Our target is a PWWP domain-containing protein from Alteromonadales: MAFVLKKENTVWWPVTIKMPTDGGELQDVKCQAKFKILTTDEYEALKKVSDIEFLCAVVVDFGGDIKDEAGLAIPCNEKTKHRLFKSAGYVRLGFVAAYHEAAGGYREKN

Our starting design is a minibinder of 76 residues: DDDDDDSAEEKRARVDRLTDQLISDYYDFYGKNRHRFPSFGPDGPDESPRENRRAFAYLQRLYDEYGREIARILAQ

Folding the sequences together gives this model.
């Protein structure tokens, strides 16, 4: 009996980041990222490390709408992922929420 | 008496704690309810997609509530 090897399970998914602005008002910043959907064993192992390491493992590409302060698109590599996810907790949370939406297969269409 | 650096540090610490808690809540909720959520792929019959939407609506409410709490802290 042979197992059919599954292709890498990845999906482009919307990310909404709730970004603080001056005056205490939040702005929804919308972008896209490509997520690798983990198996249960991978999920459990990675979430025990840290949310930064979890996100670095599951985010495999950035949409062109993810930009730095100068307006330049951020490439998706290990250095830039760590910098992005260390920058603010609200950034990490936005990606965590999006990952779980993608992993659950839930996304309401516009 | 008031020190902007101390106040900003206290706000940041409160924000970090709430952020970590909500991330933990996401992991806990998903882990406890993953039998109701396919890992990835198309949903099953109609009832399954409806149940998944209801469960993720709860997570969306938690996320929206978090955003409002952070805004209140940062506006103080």
């Amino acid at each position: 009996m042979a197992f059919v090897l599954k292709k890498e399970n990845t999906v482009w998914w919307p990310v909404t980041i709730k970004m603080p602005t001056d005056g205490g008002e939040l702005q929804d910043v919308k972008c896209q990222a490509k997520f690798k959907i983990l198996t249960t064993d991978e999920y459990e192992a990675l979430k025990k490390v840290s949310d930064i390491e979890f996100l670095c493992a599951v985010v495999v590409d950035f949409g062109g709408d993810i930009k730095d302060e100068a307006g330049l698109a951020i490439p998706c590599n290990e250095k830039t992922k760590h910098r992005l996810f260390k920058s603010a907790g609200y950034v990490r949370l936005g990606f965590v929420a999006a990952y779980h939406e993608a992993a659950g297969g839930y996304r309401e269409k516009n | 008496d008031d020190d902007d650096d101390d106040s900003a540090e206290e706000k940041r610490a409160r924000v970090d704690r709430l952020t970590d808690q909500l991330i933990s809540d996401y992991y806990d909720f998903y882990g406890k309810n993953r039998h109701r959520f396919p890992s990835f792929g198309p949903d099953g019959p109609d009832e399954s997609p409806r149940e998944n939407r209801r469960a993720f609506a709860y997570l969306q409410r938690l996320y929206d509530e978090y955003g409002r709490e952070i805004a209140r802290i940062l506006a103080q």

At the center of the site, the target offers a helical surface of Leu93, Val96, Ala97 and His100, running on to Ala103 and Gly104. It is flanked by a more polar region with Thr40, Tyr43, Lys47 and Asp51, and by strands carrying Thr16, Lys18, Pro20 and Leu26. All structures and binding effects here are predictions, and experiments might show otherwise. Each mutant is made from the best binder so far, which we call the template.

We begin with Ile23Val, in the binder's first helix, where isoleucine rests against the target's Leu93 and Val96. Predicted binding worsens sharply. The mutant cannot be placed on the target with confidence. Valine is only one carbon smaller, which suggests that this hydrophobic patch needs isoleucine's full reach.

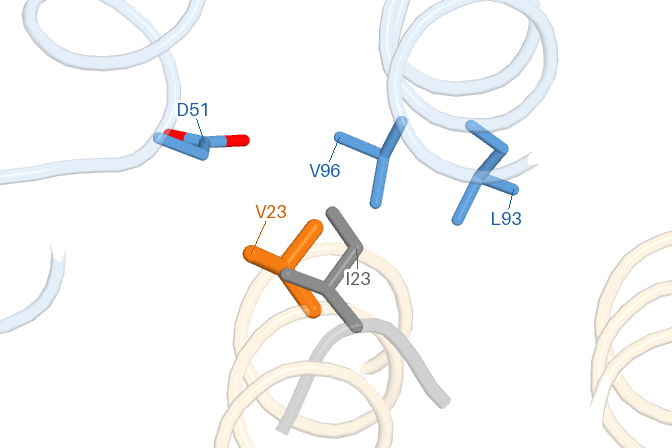
Ile23Val, with the old side chain gray, the new one orange, and target residues Asp51, Leu93 and Val96 blue. Dashes in these pictures mark polar contacts in a single prediction; some don't hold up in repeat predictions, and the text doesn't count them.

Tyr63Ala takes us to the fourth helix. This tyrosine hydrogen-bonds to the backbone of the target's Thr16 and lies against Lys18, Leu93 and Ala97. Relative to the template, the mutation makes the modelled interaction far weaker. No reliable binding arrangement emerges, probably because a methyl group cannot span the target's strand and helix.

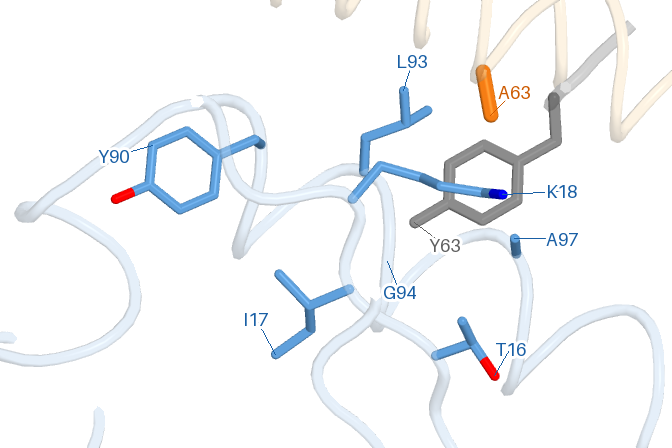
Tyr63Ala among the target's Thr16, Lys18, Leu93 and Ala97.

Tyr27Glu replaces a first-helix ring that touches the target's Lys47, Phe54 and His100. The prediction is a much poorer binder, again with no trustworthy placement. Glutamate gives up the aromatic surface, and its charge may be repelled by the target's nearby Asp51.

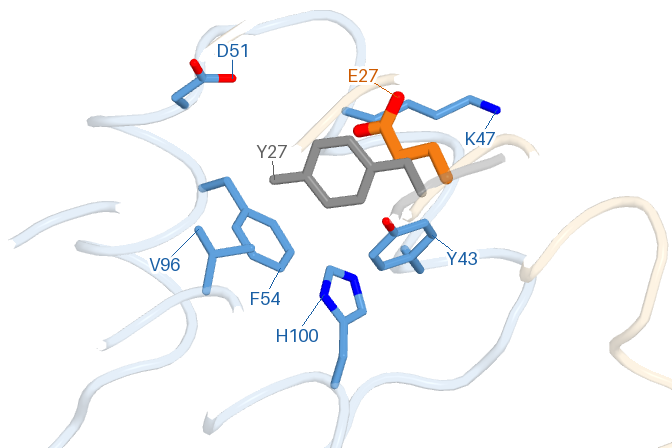
Tyr27Glu with the target's Lys47, Asp51, Phe54 and His100.

Now consider Gly67Ser, in the fourth helix, where glycine only grazes the target's Lys18 and Leu26. The complex is predicted to form more readily, and this mutant becomes the template. Serine settles against both residues, apparently filling a small gap, although the binder's Tyr26 loses contact with the target's Leu93.

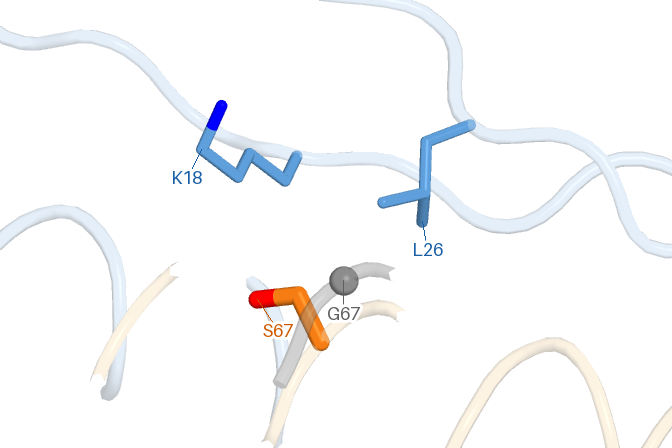
Gly67Ser beside the target's Lys18 and Leu26.

Tyr30His changes a first-helix residue that leans on the target's Tyr43, His100 and Ala103. Computed binding improves, so we carry the mutation forward. Histidine keeps the Tyr43 and His100 contacts, and the binder shifts, bringing its Phe37 onto the target's His100. The smaller ring may leave room for that adjustment.

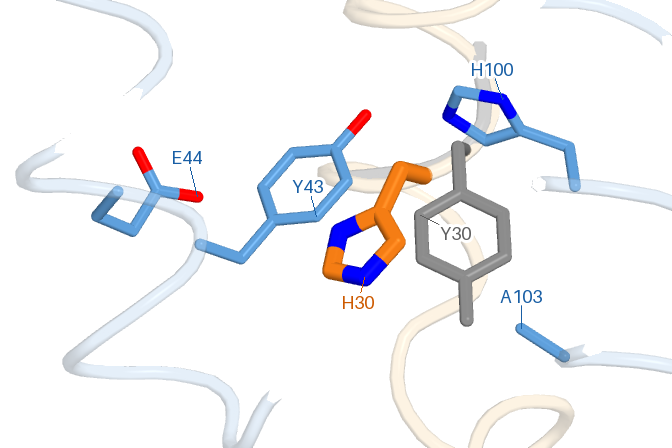
Tyr30His with the target's Tyr43, His100 and Ala103.

In the second helix, Arg34Leu replaces an arginine that forms a salt bridge with the target's Glu44. The predicted interaction becomes far weaker. Leucine touches the target's Thr40, but the binder moves and its Phe37 leaves the target's His100, Ala103 and Gly104. The new contact seems a poor exchange for the salt bridge and that aromatic packing.

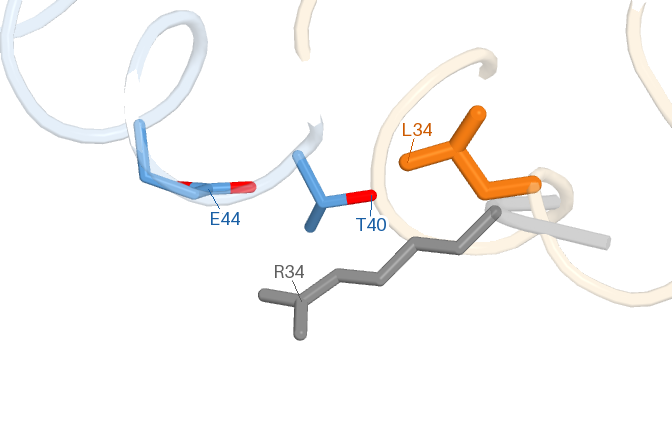
Arg34Leu near the target's Thr40 and Glu44.

Phe56Tyr adds a hydroxyl to a fourth-helix ring lying on the target's His100 and Gly104. We expect a poorer binder than the template. Tyrosine meets the target's Glu101 instead. The binder's Phe40 gains the target's Ala103, while its Phe37 loses both Ala103 and His100, so the hydroxyl may disturb how this whole region sits.

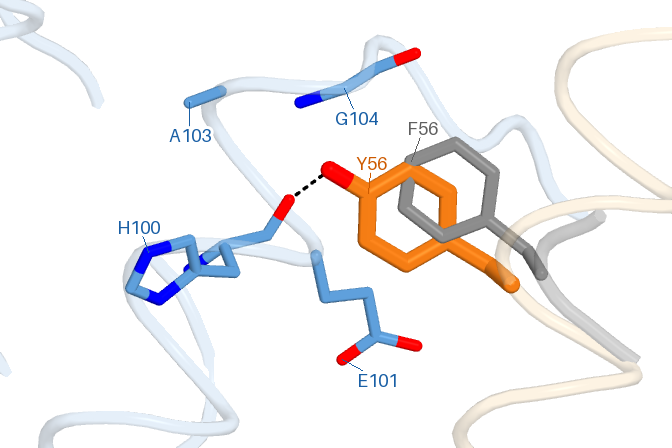
Phe56Tyr with the target's His100, Glu101 and Gly104.

The next mutant combines Pro38Glu and Pro45Lys. Pro38, in the second helix, touches the target's Ala103, while Pro45, in the third, has no lasting target contact. The modelled complex forms more readily, and both mutations enter the template. Glu38 hydrogen-bonds to the target's Thr40, while Lys45 finds no steady partner. As the binder resettles, its Tyr63 gains hydrogen bonds to the target backbone at Thr16 and Lys18, and its Ile23 and Tyr27 alter their packing. The new bonds may explain the gain, but we cannot credit either mutation alone.

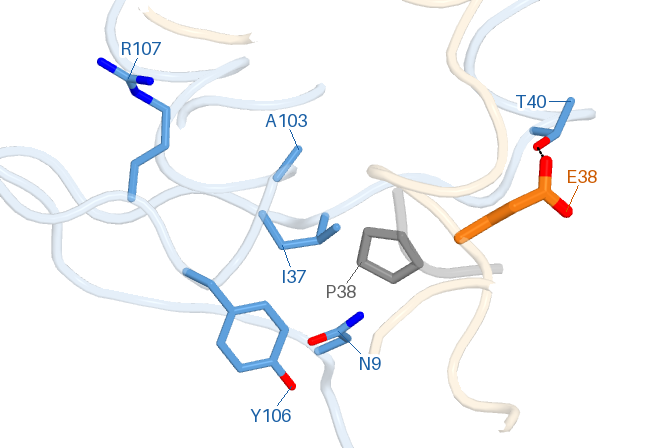
Pro38Glu near the target's Thr40, Ala103 and Tyr106.

Gly31Ser, in the first helix, comes together with Arg34Leu. In this template, Gly31 makes no consistent contact and Arg34 just brushes the target's Thr40. Predicted binding worsens greatly. Ser31 hydrogen-bonds to the target's Glu44 and Lys47, and Leu34 meets Thr40. However, the binder's Phe37 and Phe56 slip off the target's His100 and Gly104, respectively. New hydrogen bonds need not make up for packing lost elsewhere.

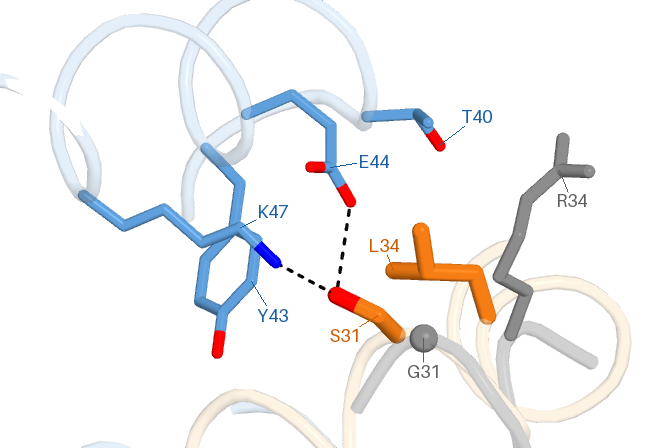
Gly31Ser and Arg34Leu with the target's Thr40, Glu44 and Lys47.

Then we have Arg34Leu alone, starting from that same glancing contact with the target's Thr40. The computed interaction is far weaker than the template's. Leucine nestles against the target's Thr40, Tyr43 and Glu44, yet the binder's Phe37 comes away from the target's His100 and Ala103. Leucine thus does harm without Ser31, perhaps by drawing the second helix out of position.

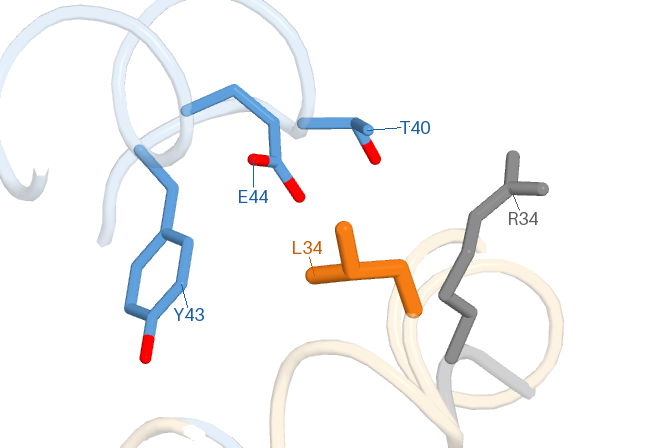
Arg34Leu among the target's Thr40, Tyr43 and Glu44.

Another mutant pairs Gly31Ser with Phe56Tyr. Beforehand, the glycine has no regular partner and the phenylalanine covers the target's Gly104. This is predicted to be a much poorer binder. Ser31 hydrogen-bonds to the target's Glu44 and Lys47, while Tyr56 bonds to its Glu101 and touches Tyr106. The binder shifts and its Phe37 loses the target's His100, which may contribute, though the two mutations' shares are unclear.

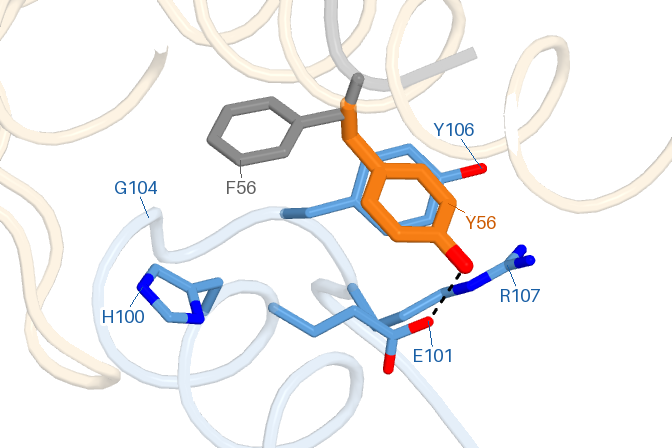
Phe56Tyr beside the target's Glu101, Gly104 and Tyr106.

Tyr63Lys replaces the tyrosine that now bonds to the target backbone at Thr16 and Lys18 and also contacts Leu93, Gly94 and Ala97. The complex is expected to form less readily. Lysine makes a salt bridge with the target's Glu101, but the binder's Asp64 loses its bridge to the target's Lys18, and its Ser67 leaves Lys18 and Leu26. The tyrosine seems to hold the fourth helix against the target's strands.

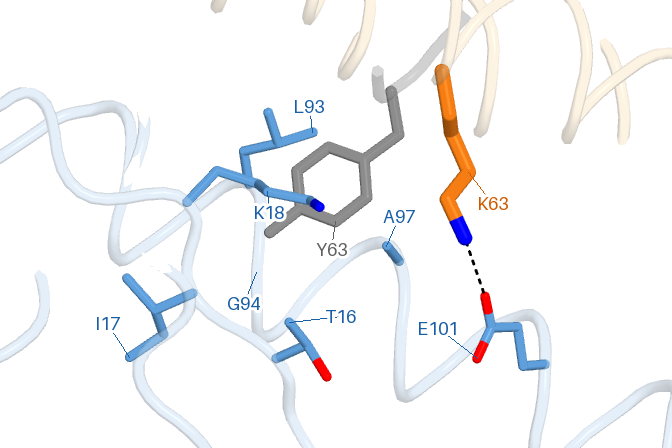
Tyr63Lys with the target's Thr16, Lys18, Leu93 and Glu101.

Arg34Asn and Lys45Thr change, respectively, a residue that skims the target's Thr40 and one with no stable contact. Modelled binding worsens. Neither position gains a partner, but the binder moves. Its Tyr66 reaches the target's Leu93, while its Tyr63 loses the backbone hydrogen bonds. That distant loss is a plausible cause, and either mutation could be responsible.

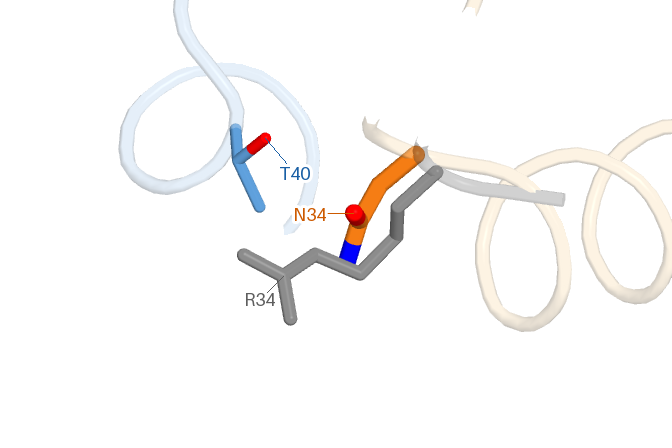
Arg34Asn beside the target's Thr40.

Back in the first helix, Tyr26Glu replaces a ring lying across the target's Val96, Ala97 and His100. The predicted interaction is far weaker, and no dependable complex is found. A carboxylate is probably costly to bury against this largely nonpolar surface.

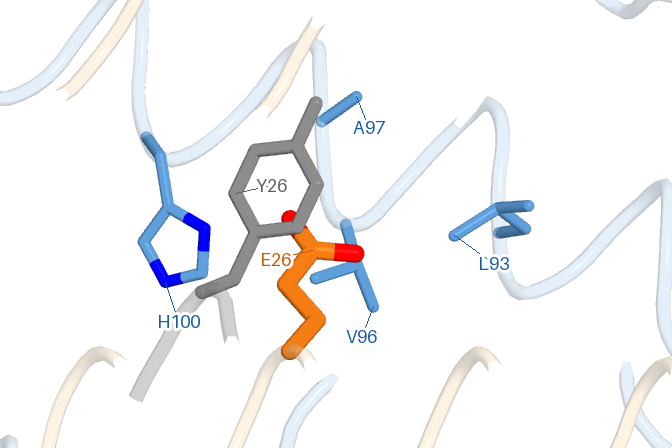
Tyr26Glu with the target's Val96, Ala97 and His100.

Phe37His alters the second-helix ring that sits on the target's His100, Ala103 and Gly104. We expect a much poorer binder. Histidine keeps no steady hold on the target, and the binder's Tyr63 loses its bond to the target's Lys18 backbone. This patch appears to prefer the larger, more hydrophobic ring.

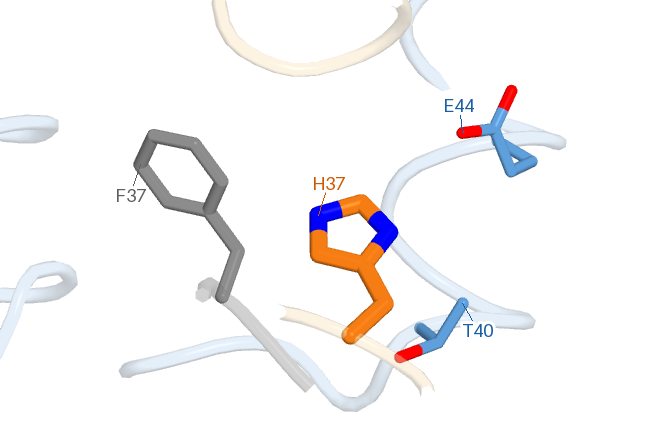
Phe37His, with the old binder laid onto the new pose, and the target's Thr40 and Glu44.

Arg53Lys changes a fourth-helix residue with no persistent target contact in the template. The complex is predicted to form about as readily, and we keep arginine. Lysine reaches Tyr106 in a target loop, but this peripheral contact seems to add little.

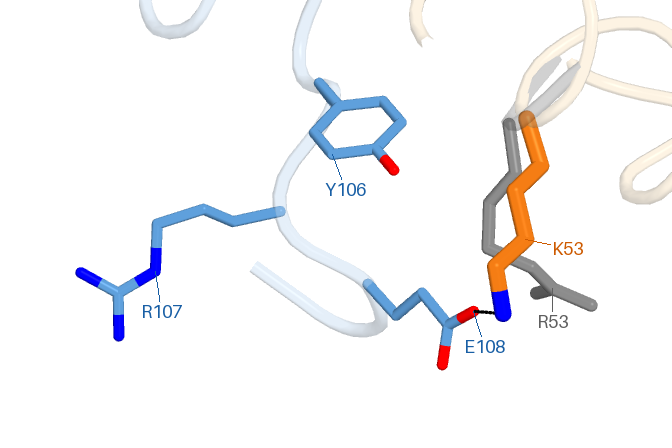
Arg53Lys near the target's Tyr106, Arg107 and Glu108.

One helical turn along is Ala57Asn, where alanine likewise has no regular target partner. Computed binding holds roughly level, and the template stays. Asparagine hydrogen-bonds to the target's Tyr106, perhaps merely replacing a bond to water.

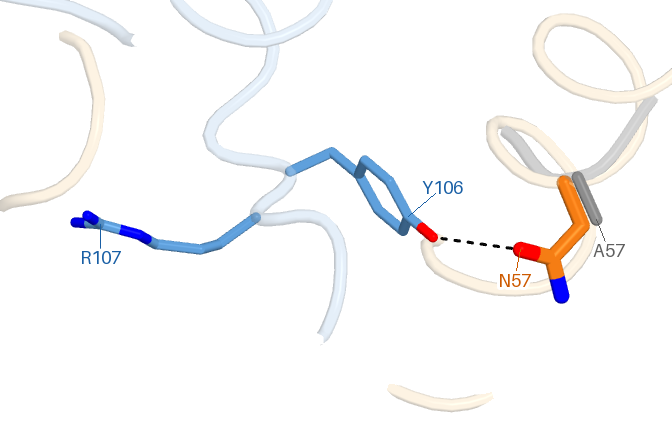
Ala57Asn with the target's Tyr106 and Arg107.

Arg34Tyr puts a ring where arginine lightly touches the target's Thr40. Relative to the template, the modelled interaction is far weaker. Tyrosine presses against Thr40 and the binder shifts, so that its Ser67 loses the target's Leu26 and its Ala71 loses Pro20. As with leucine, closer packing here may come at the expense of the wider fit.

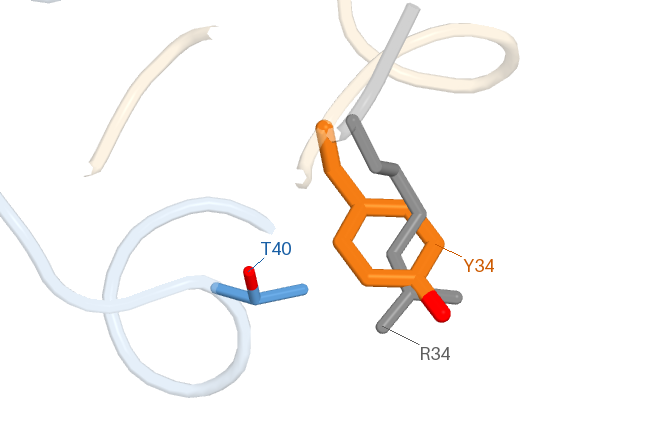
Arg34Tyr beside the target's Thr40.

Phe56Leu exchanges the ring over the target's Gly104 for a branched side chain. The prediction is a poorer binder. Leucine contacts the target's Glu101 and Tyr106, and the binder's His30 loses the target's His100. Both leucine and tyrosine give up the Gly104 contact, suggesting that a flat, nonpolar ring fits best over this glycine.

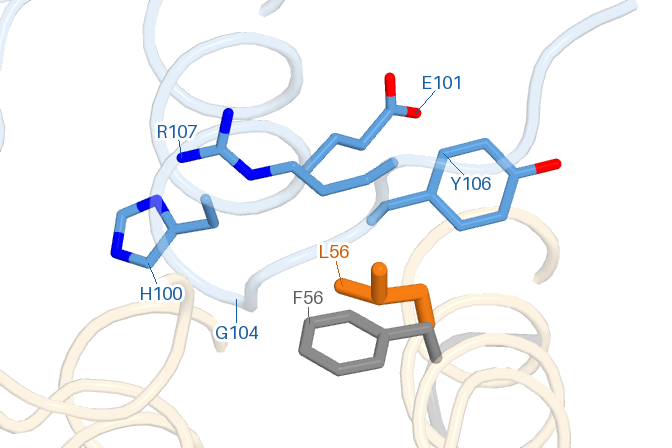
Phe56Leu among the target's His100, Glu101, Gly104 and Tyr106.

The best design therefore carries Tyr30His, Pro38Glu, Pro45Lys and Gly67Ser. It is predicted to bind far better than the starting design, with a confidently modelled interface.

Here is its sequence: DDDDDDSAEEKRARVDRLTDQLISDYYDFHGKNRHRFESFGPDGKDESPRENRRAFAYLQRLYDEYSREIARILAQ

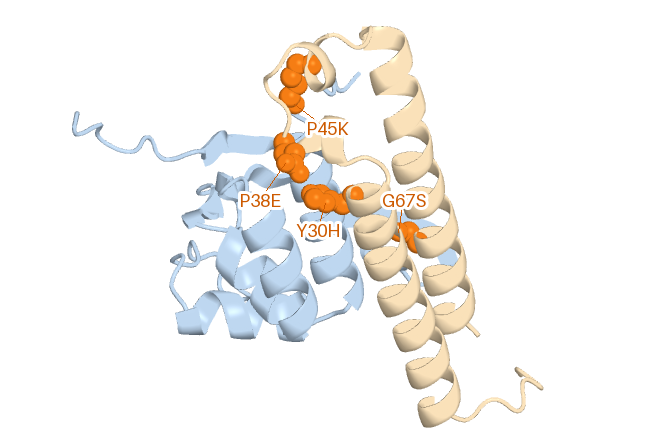
The final complex, with the target pale blue, the binder pale orange, and side chains that differ from the start as orange spheres.

So what does this target want from a binder? The predictions favor a hydrophobic and aromatic core, with Ile23 and Tyr26 on the target's central helix and Tyr27 against its Tyr43 and Lys47, hydrogen-bonded to Asp51. They favor tyrosine at binder position 63, joining helix packing to bonds with the strand backbone, and phenylalanines at 37 and 56, over the target's Gly104. Around that core, they favor the smaller histidine ring at 30, serine at 67, arginine at 34, and Glu38 with Lys45, which were tested only as a pair.

They argue against shortening the core side chains or giving them a charge, against more polar rings at 37 and 56, and against leucine or tyrosine at 34. Above all, they favor new contacts that leave the aromatic residues seated on the target.